# A nanobody against the ribonuclease P protein component

A phenylalanine on a β-strand sits at the centre of this site on the ribonuclease P protein component from Pseudomonadota. Acidic residues follow it in the chain, while a basic stretch and the C-terminal tail complete the surface. All complexes here are models, and the binding outcomes are predicted from them rather than measured.

Target sequence: MGSGSHATKITRSETFGGLLKTRPVAKTDRLMLHALFEDTPPQFGILIPKRLAKRAVDRNTLKRLIRHACQDALGNYQGKFLVRLSKPVCAVGHSDRAAWWTELQQLFNDLSRRVPSQH

Starting nanobody: DVQLVESGGGLVQPGGSLRLSCAASGFTSSISAEGWFRQAPGKEREFIGGILIRSGKTYYAVSVKGRFTISRDNSKNTLYLQMNSLRPEDTAVYYCAASTKGLSLDERFYDYWGQGTLVTVSS

Predicted complex (target, then binder):
């Protein structure tokens, strides 16, 4: 059965408060990843502050890219994860998507190098 | 009233092995994870690895993966750290910690701490 683990989005805002109090487990130029490892299927949240990405279309584009990256990367982990935008962005157009995807892959590669998953 | 007591520290030669124990008294079912940290002189406390108590799943910092093994005897509420292929860089005070909220690399997230046990790796 190869359906893989399905990382699901955290829907309760109070869950992010605990994650934000932890130091990031991985980071890139513009992104930070927070994690609490728990005996639960992987869940993730996405935080893109309006002050850092002012247009809703750009925030929504980033959220979609981040969701796909989390679903791709978190299946071998358990617990709660938060991907957070940490620097301002002006626009997220079609030409920017490849660079963001590369940065997201770098973020999750950094996680796996620092805290390898366990089977 | 949870108390954690580490034991097993000492002097060992490079390449040697040592096993640390962390005995818990007053253990409650609200504790969901335990971890090992270490602090070398002049450095910040460093996460080494941890265990999720219900599943037994373990996580390790890359600096010790393949050399250190975490296990737990649930009947004795005792956490173990088996340290193999020890290096002078492993010299530190080793601490066990327990959390009610899962496993974190951030030491500030742990509710209970032991007093520490000194490990010295030297000729």
């Amino acid at each position: 059965m190869g359906s893989g683990s399905h990382a699901t989005k955290i829907t309760r805002s109070e869950t992010f408060g605990g994650l934000l109090k932890t130091r990031p487990v991985a980071k890139t130029d513009r992104l930070m990843l927070h994690a609490l490892f728990e005996d639960t299927p992987p869940q993730f949240g996405i935080l893109i502050p309006k002050r850092l990405a002012k247009r809703a279309v750009d925030r929504n584009t980033l959220k979609r890219l981040i969701r796909h990256a989390c679903q791709d990367a978190l299946g071998n982990y358990q617990g709660k994860f938060l991907v957070r935008l940490s620097k301002p962005v002006c626009a997220v157009g079609h030409s920017d998507r490849a660079a963001w995807w590369t940065e997201l892959q770098q973020l999750f590669n950094d996680l796996s190098r620092r805290v390898p998953s366990q089977h | 009233d949870v108390q954690l007591v580490e034991s097993g520290g000492g002097l060992v030669q490079p390449g040697g092995s040592l096993r640390l124990s962390c005995a818990a008294s007053g253990f409650t079912s609200s504790i969901s994870a335990e971890g090992w940290f270490r602090q070398a002189p002049g450095k910040e406390r460093e996460f080494i690895g941890g265990i999720l108590i219900r599943s037994g799943k373990t996580y390790y910092a890359v600096s010790v993966k393949g050399r250190f093994t975490i296990s737990r005897d649930n009947s004795k509420n005792t956490l173990y750290l088996q340290m193999n292929s020890l290096r002078p860089e492993d010299t530190a005070v080793y601490y066990c910690a327990a959390s009610t909220k899962g496993l974190s690399l951030d030491e500030r997230f742990y509710d209970y701490w032991g007093q520490g046990t000194l490990v010295t790796v030297s000729s």

Residues are numbered sequentially along each chain, not by an antibody scheme. That phenylalanine, target F37, is initially surrounded by binder L52 and Y59 from CDR2 and L103 from CDR3. CDR3 also reaches target K21 to R23, and the binder's framework residues V62 and K65 lie against the tail. Each round mutates the template, meaning the best design so far, and is compared with it.

## CDR2 and the surface around target F37 and D39

Round 1 pairs S55->M with Y59->N, and as long as both are included, the binder is predicted to fall far short of the template. Binder S55 ordinarily hydrogen-bonds to target D39, and Y59 rests against target F37, Y77 and V115. The variant cannot be placed reliably, and either the change at 55 or the lost ring at 59 could be responsible.

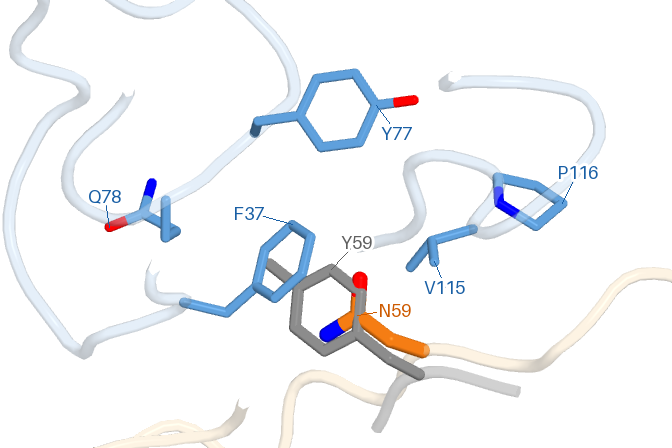
Binder Y59->N near target F37, Y77 and V115, with the old side chain gray, the new one orange and target residues blue. Throughout, dashed lines are the polar contacts of just the one model drawn; only those that persist from model to model count as bonds in the text.

In round 2, K57->N with K101->S probably makes no difference to predicted binding. Binder position 57 trades a hydrogen bond to the target N76 backbone for one to Q78 and stays against Q118. In CDR3, either residue at 101 only grazes target L36 and E38.

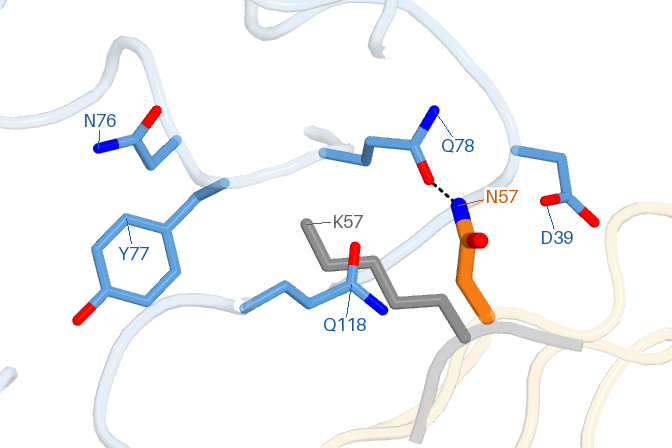
Binder K57->N near target N76, Q78 and Q118.

Owing to L52->Y in round 3, the modelled complex weakens sharply. Leucine lies along target F37, E38 and D39, whereas tyrosine yields no dependable arrangement. Its longer, hydroxyl-tipped side chain may not fit.

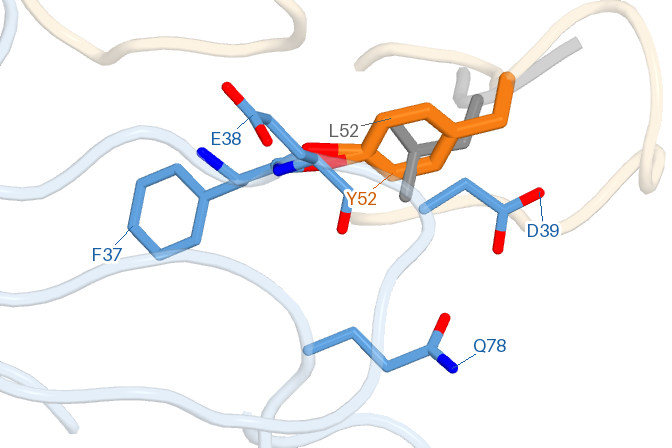
Binder L52->Y near target F37, E38 and D39.

Under round 4's L52->F, I53->G and K57->G, interaction is expected to be essentially unaffected. Phenylalanine keeps leucine's contacts, which points to the hydroxyl as tyrosine's problem, although the glycines may help make room. Binder K57's contacts with target N76, Q78 and Q118 disappear at no evident net cost.

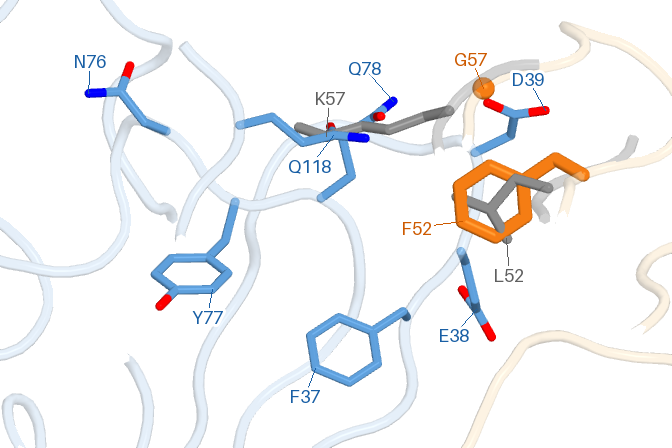
Binder L52->F and K57->G near target F37, D39 and Q78.

With S55->R and R108->S included in round 5, the binder is predicted to track the template closely. Binder R55 leans on target D39 in place of serine's hydrogen bonds. In CDR3, removing R108 loses a hydrogen bond to the target K21 backbone but also takes a positive charge away from target R23, so the effects may offset.

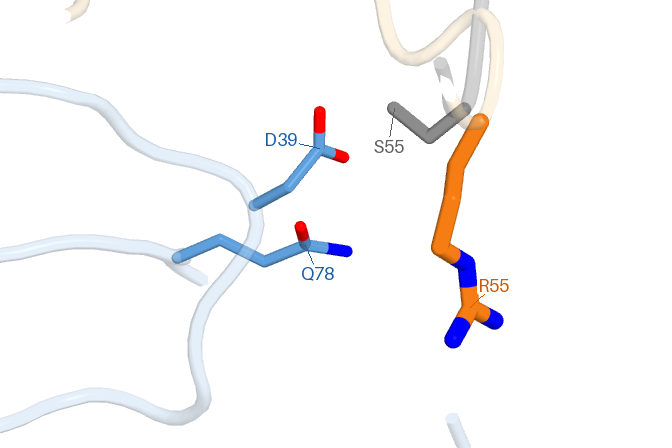
Binder S55->R near target D39 and Q78.

In round 6, L52->H with L105->K probably impairs binding severely, according to the model. The leucines cover target F37 to D39 and V115 respectively, and no trustworthy complex emerges without them. Polar replacements plausibly suit these contacts poorly, but their effects cannot be separated.

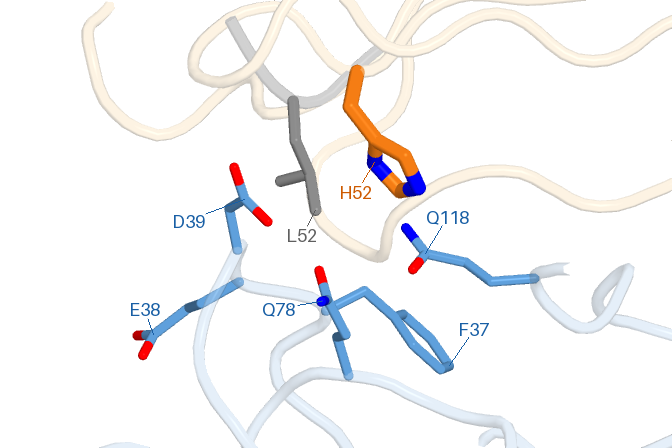
Binder L52->H near target F37, E38 and D39.

## CDR3 and the edges of CDR2

Owing to T58->I and L105->Y in round 7, the predicted complex weakens. Binder position 58 still just brushes target Q118, while Y105 touches target V25 as well as V115. Binder V62 loses its backbone hydrogen bond to target R114, and binder D106 its salt bridge to target R23, perhaps because the added bulk shifts the nanobody.

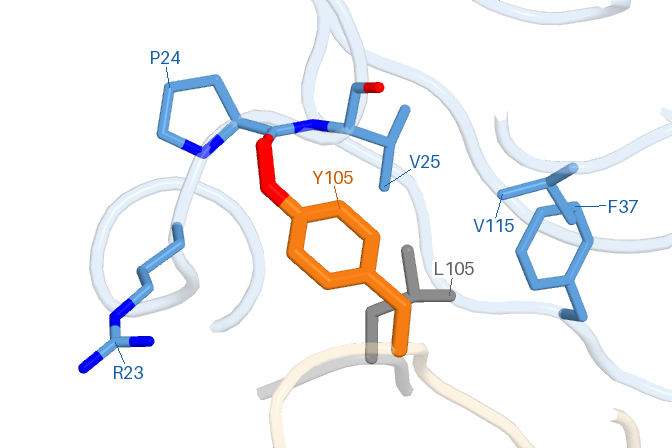
Binder L105->Y near target R23, V25 and V115.

Under the I53->V variant of round 8, computed interaction is about unchanged. Both side chains only skim target D39, so the missing carbon appears to do little.

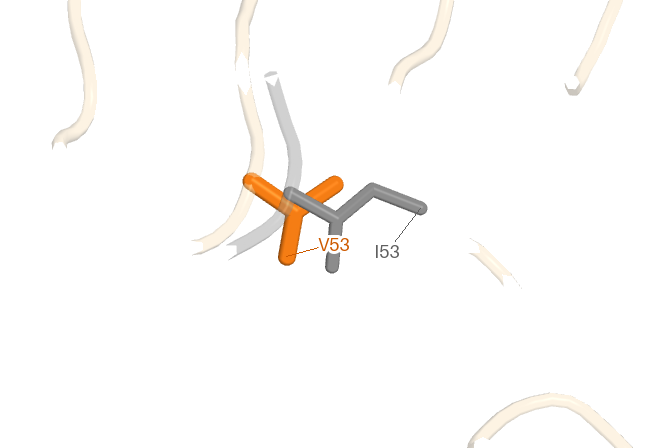
Binder I53->V, with no target residue near enough to draw.

As long as round 9's G102->N and D106->N are present, the binder is expected to underperform the template badly. Binder D106 pairs with target R23 through a salt bridge and a hydrogen bond to its backbone; neutral N106 bonds to the target K21 backbone instead. Binder N102 presses on target L36 and E38, and new backbone bonds to the tail do not compensate. Lost charge and crowding at the former glycine are both plausible causes.

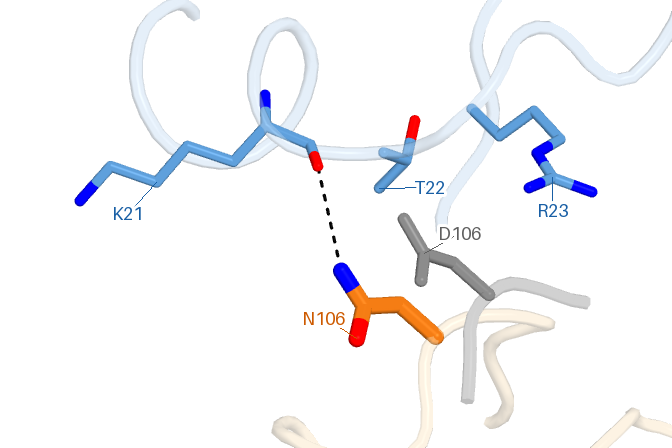
Binder D106->N near target K21, T22 and R23.

In round 10, T58->H probably leaves predicted binding where it is. A glancing contact with target Q118 becomes a backbone hydrogen bond, apparently worth little here.

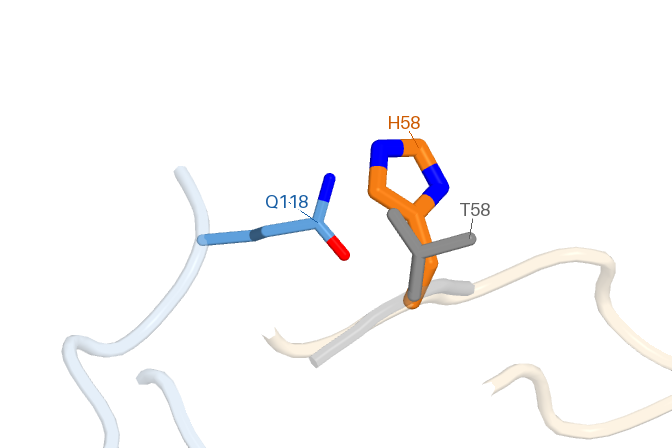
Binder T58->H near target Q118.

With K101->S alone in round 11, the modelled complex holds as before. Either residue has only marginal contact with target L36 and E38. Elsewhere, binder R54 gains a hydrogen bond to the target D39 backbone and binder D106 loses its salt bridge, so that loss need not bring a penalty.

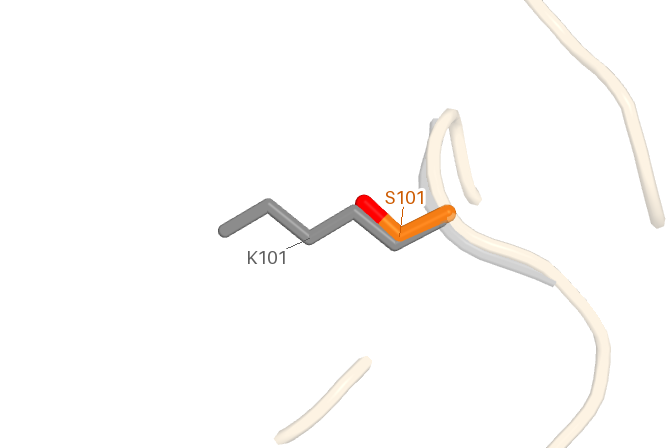
Binder K101->S, with no target residue near enough to draw.

Under the L103->I variant of round 12, interaction is predicted to be favoured, and this becomes the template. Both residues lie against target F37 and share a backbone hydrogen bond with it. Isoleucine is β-branched and prefers an extended backbone, so it may steady this pairing. Binder V62 and L105 gain contacts with target R114 and V25 respectively, but these also appear in neutral rounds and do not explain the gain.

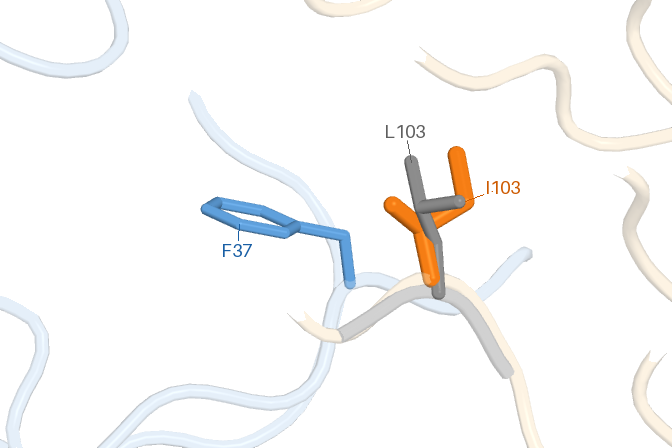
Binder L103->I near target F37.

## The CDR2 face toward target Q78, and the flanking loops

Round 13 combines L52->R, K57->Y and G102->W, and with these the binder is expected to trail the template by a wide margin. In this template, binder L52 contacts target E38 and D39, K57 meets target Q78, and G102 sits lightly by target L36 to E38. The variant finds no reliable placement, possibly because the larger side chains crowd the interface.

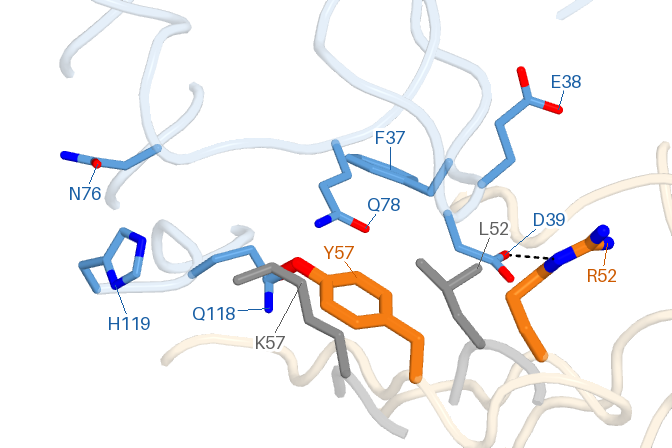
Binder K57->Y and L52->R near target E38, D39 and Q78.

In round 14, Y59->W with E107->Y probably has no net effect on modelled binding. Tryptophan keeps target F37 and V115 and adds Q118, but gives up Y77 and a hydrogen bond to the Q78 backbone. Binder positions 106 and 107 lose salt bridges to target R23, while binder E44 gains one.

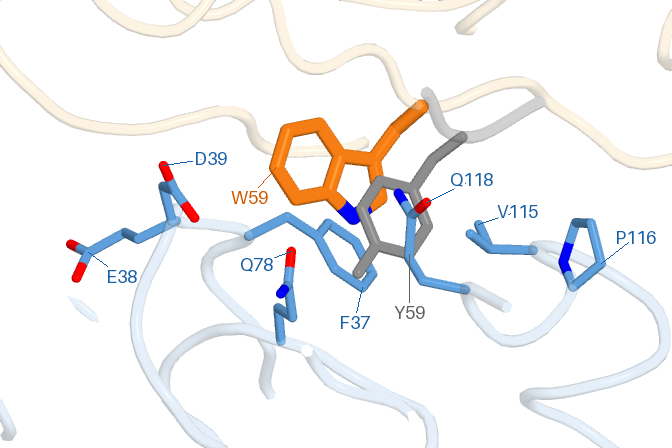
Binder Y59->W near target F37, V115 and Q118.

Owing to L52->N in round 15, the computed complex weakens. Asparagine hydrogen-bonds to the target F37 backbone and stays against D39, but leaves E38, and binder D106 loses its salt bridge. Despite the acidic neighbours, nonpolar coverage seems to serve better here than a polar bond.

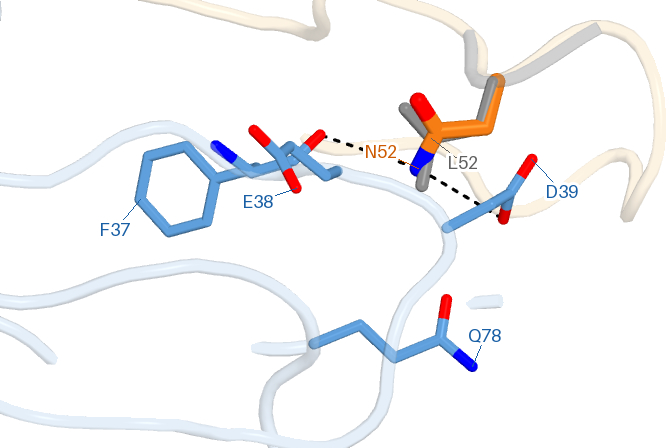
Binder L52->N near target F37, E38 and D39.

Under round 16's S32->K, Y59->L and T100->R, predicted interaction is favoured, and all three enter the template. Leucine retains target F37 and V115 while dropping Y77 and the Q78 bond. Binder K32 in CDR1 and R100 in CDR3 make no lasting contact, like their predecessors. The contacts do not explain the gain, which might reflect leucine's fit, loop shape or longer-range charge effects.

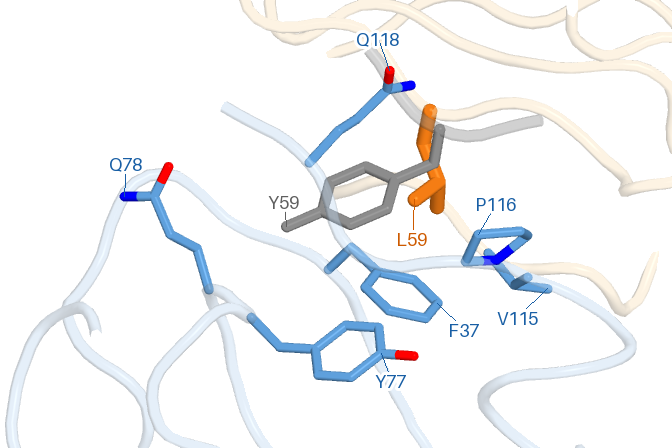
Binder Y59->L near target F37, Y77 and V115.

As long as S55->D and F109->V are included, the round 17 binder is predicted to outbind the template, and both are carried forward. Binder position 55 switches its hydrogen bonding from target D39 to Q78. In CDR3, V109 largely withdraws from target T22 and L36, where the ring sat, while binder K101 reaches L36 and binder K57 reaches target H119. Neither mutation can be credited alone.

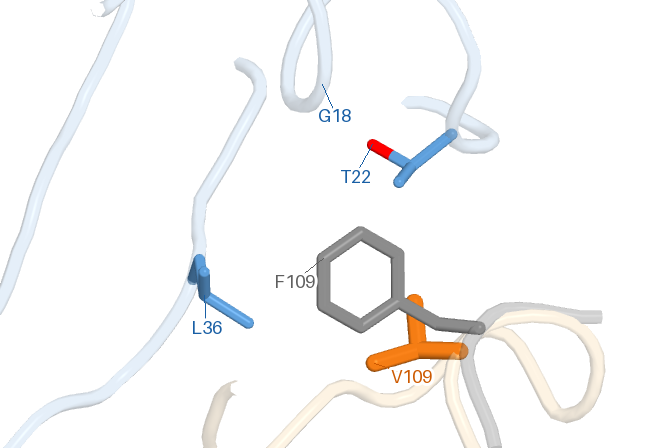
Binder F109->V near target G18, T22 and L36.

In round 18, D55->E with L59->M probably impairs predicted binding greatly. Binder E55 keeps the bond to target Q78, but its extra length brings negative charge against target D39, suggesting repulsion. Binder M59 holds target F37 and V115 but lacks the Q118 contact that leucine makes in this template, and binder K57 leaves target H119. Either mutation may contribute.

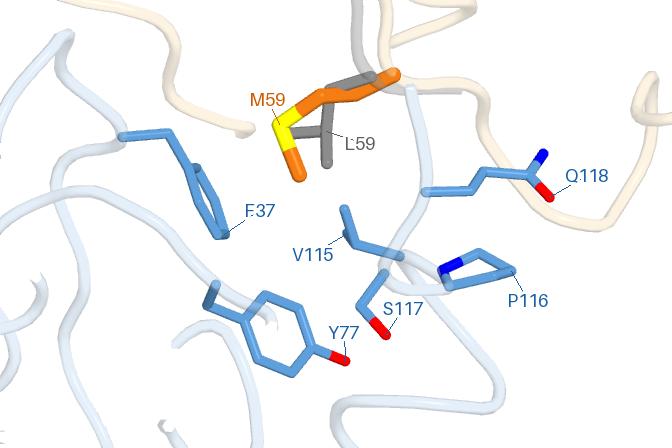
Binder L59->M near target F37, V115 and Q118.

## The whole interface

The best design is that of round 17, predicted to bind far better than the start. It carries S32->K, S55->D, Y59->L, T100->R, L103->I and F109->V.

Final nanobody: DVQLVESGGGLVQPGGSLRLSCAASGFTSSIKAEGWFRQAPGKEREFIGGILIRDGKTLYAVSVKGRFTISRDNSKNTLYLQMNSLRPEDTAVYYCAASRKGISLDERVYDYWGQGTLVTVSS

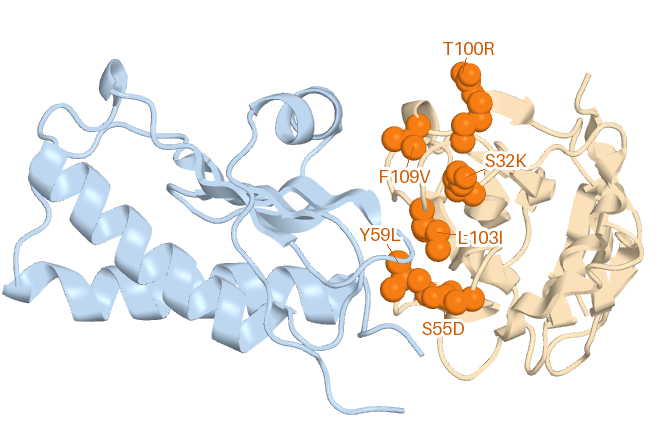
The final complex, with the target pale blue, the binder pale orange and side chains that differ from the start as orange spheres.

The predictions favour moderately sized hydrophobic side chains around target F37 and V115: isoleucine at binder 103, with its backbone paired to F37, and leucine at 52, 59 and 105. Position 59 also accommodates tyrosine or tryptophan. Position 52 accepts phenylalanine alongside nearby glycines, but every variant with a polar or charged residue there fares worse.

Around that core, the favoured design places binder D106 against target R23, binder R54 against target D39, and binder D55 and K57 against target Q78, while binder T58, V62 and K65 hold the tail. Binder positions 53, 57 and 101 tolerate smaller residues. The predictions argue against tyrosine or asparagine at 52 and, on evidence from combined mutations only, against replacing G102, neutralising D106, putting lysine or tyrosine at 105, or pairing glutamate at 55 with methionine at 59.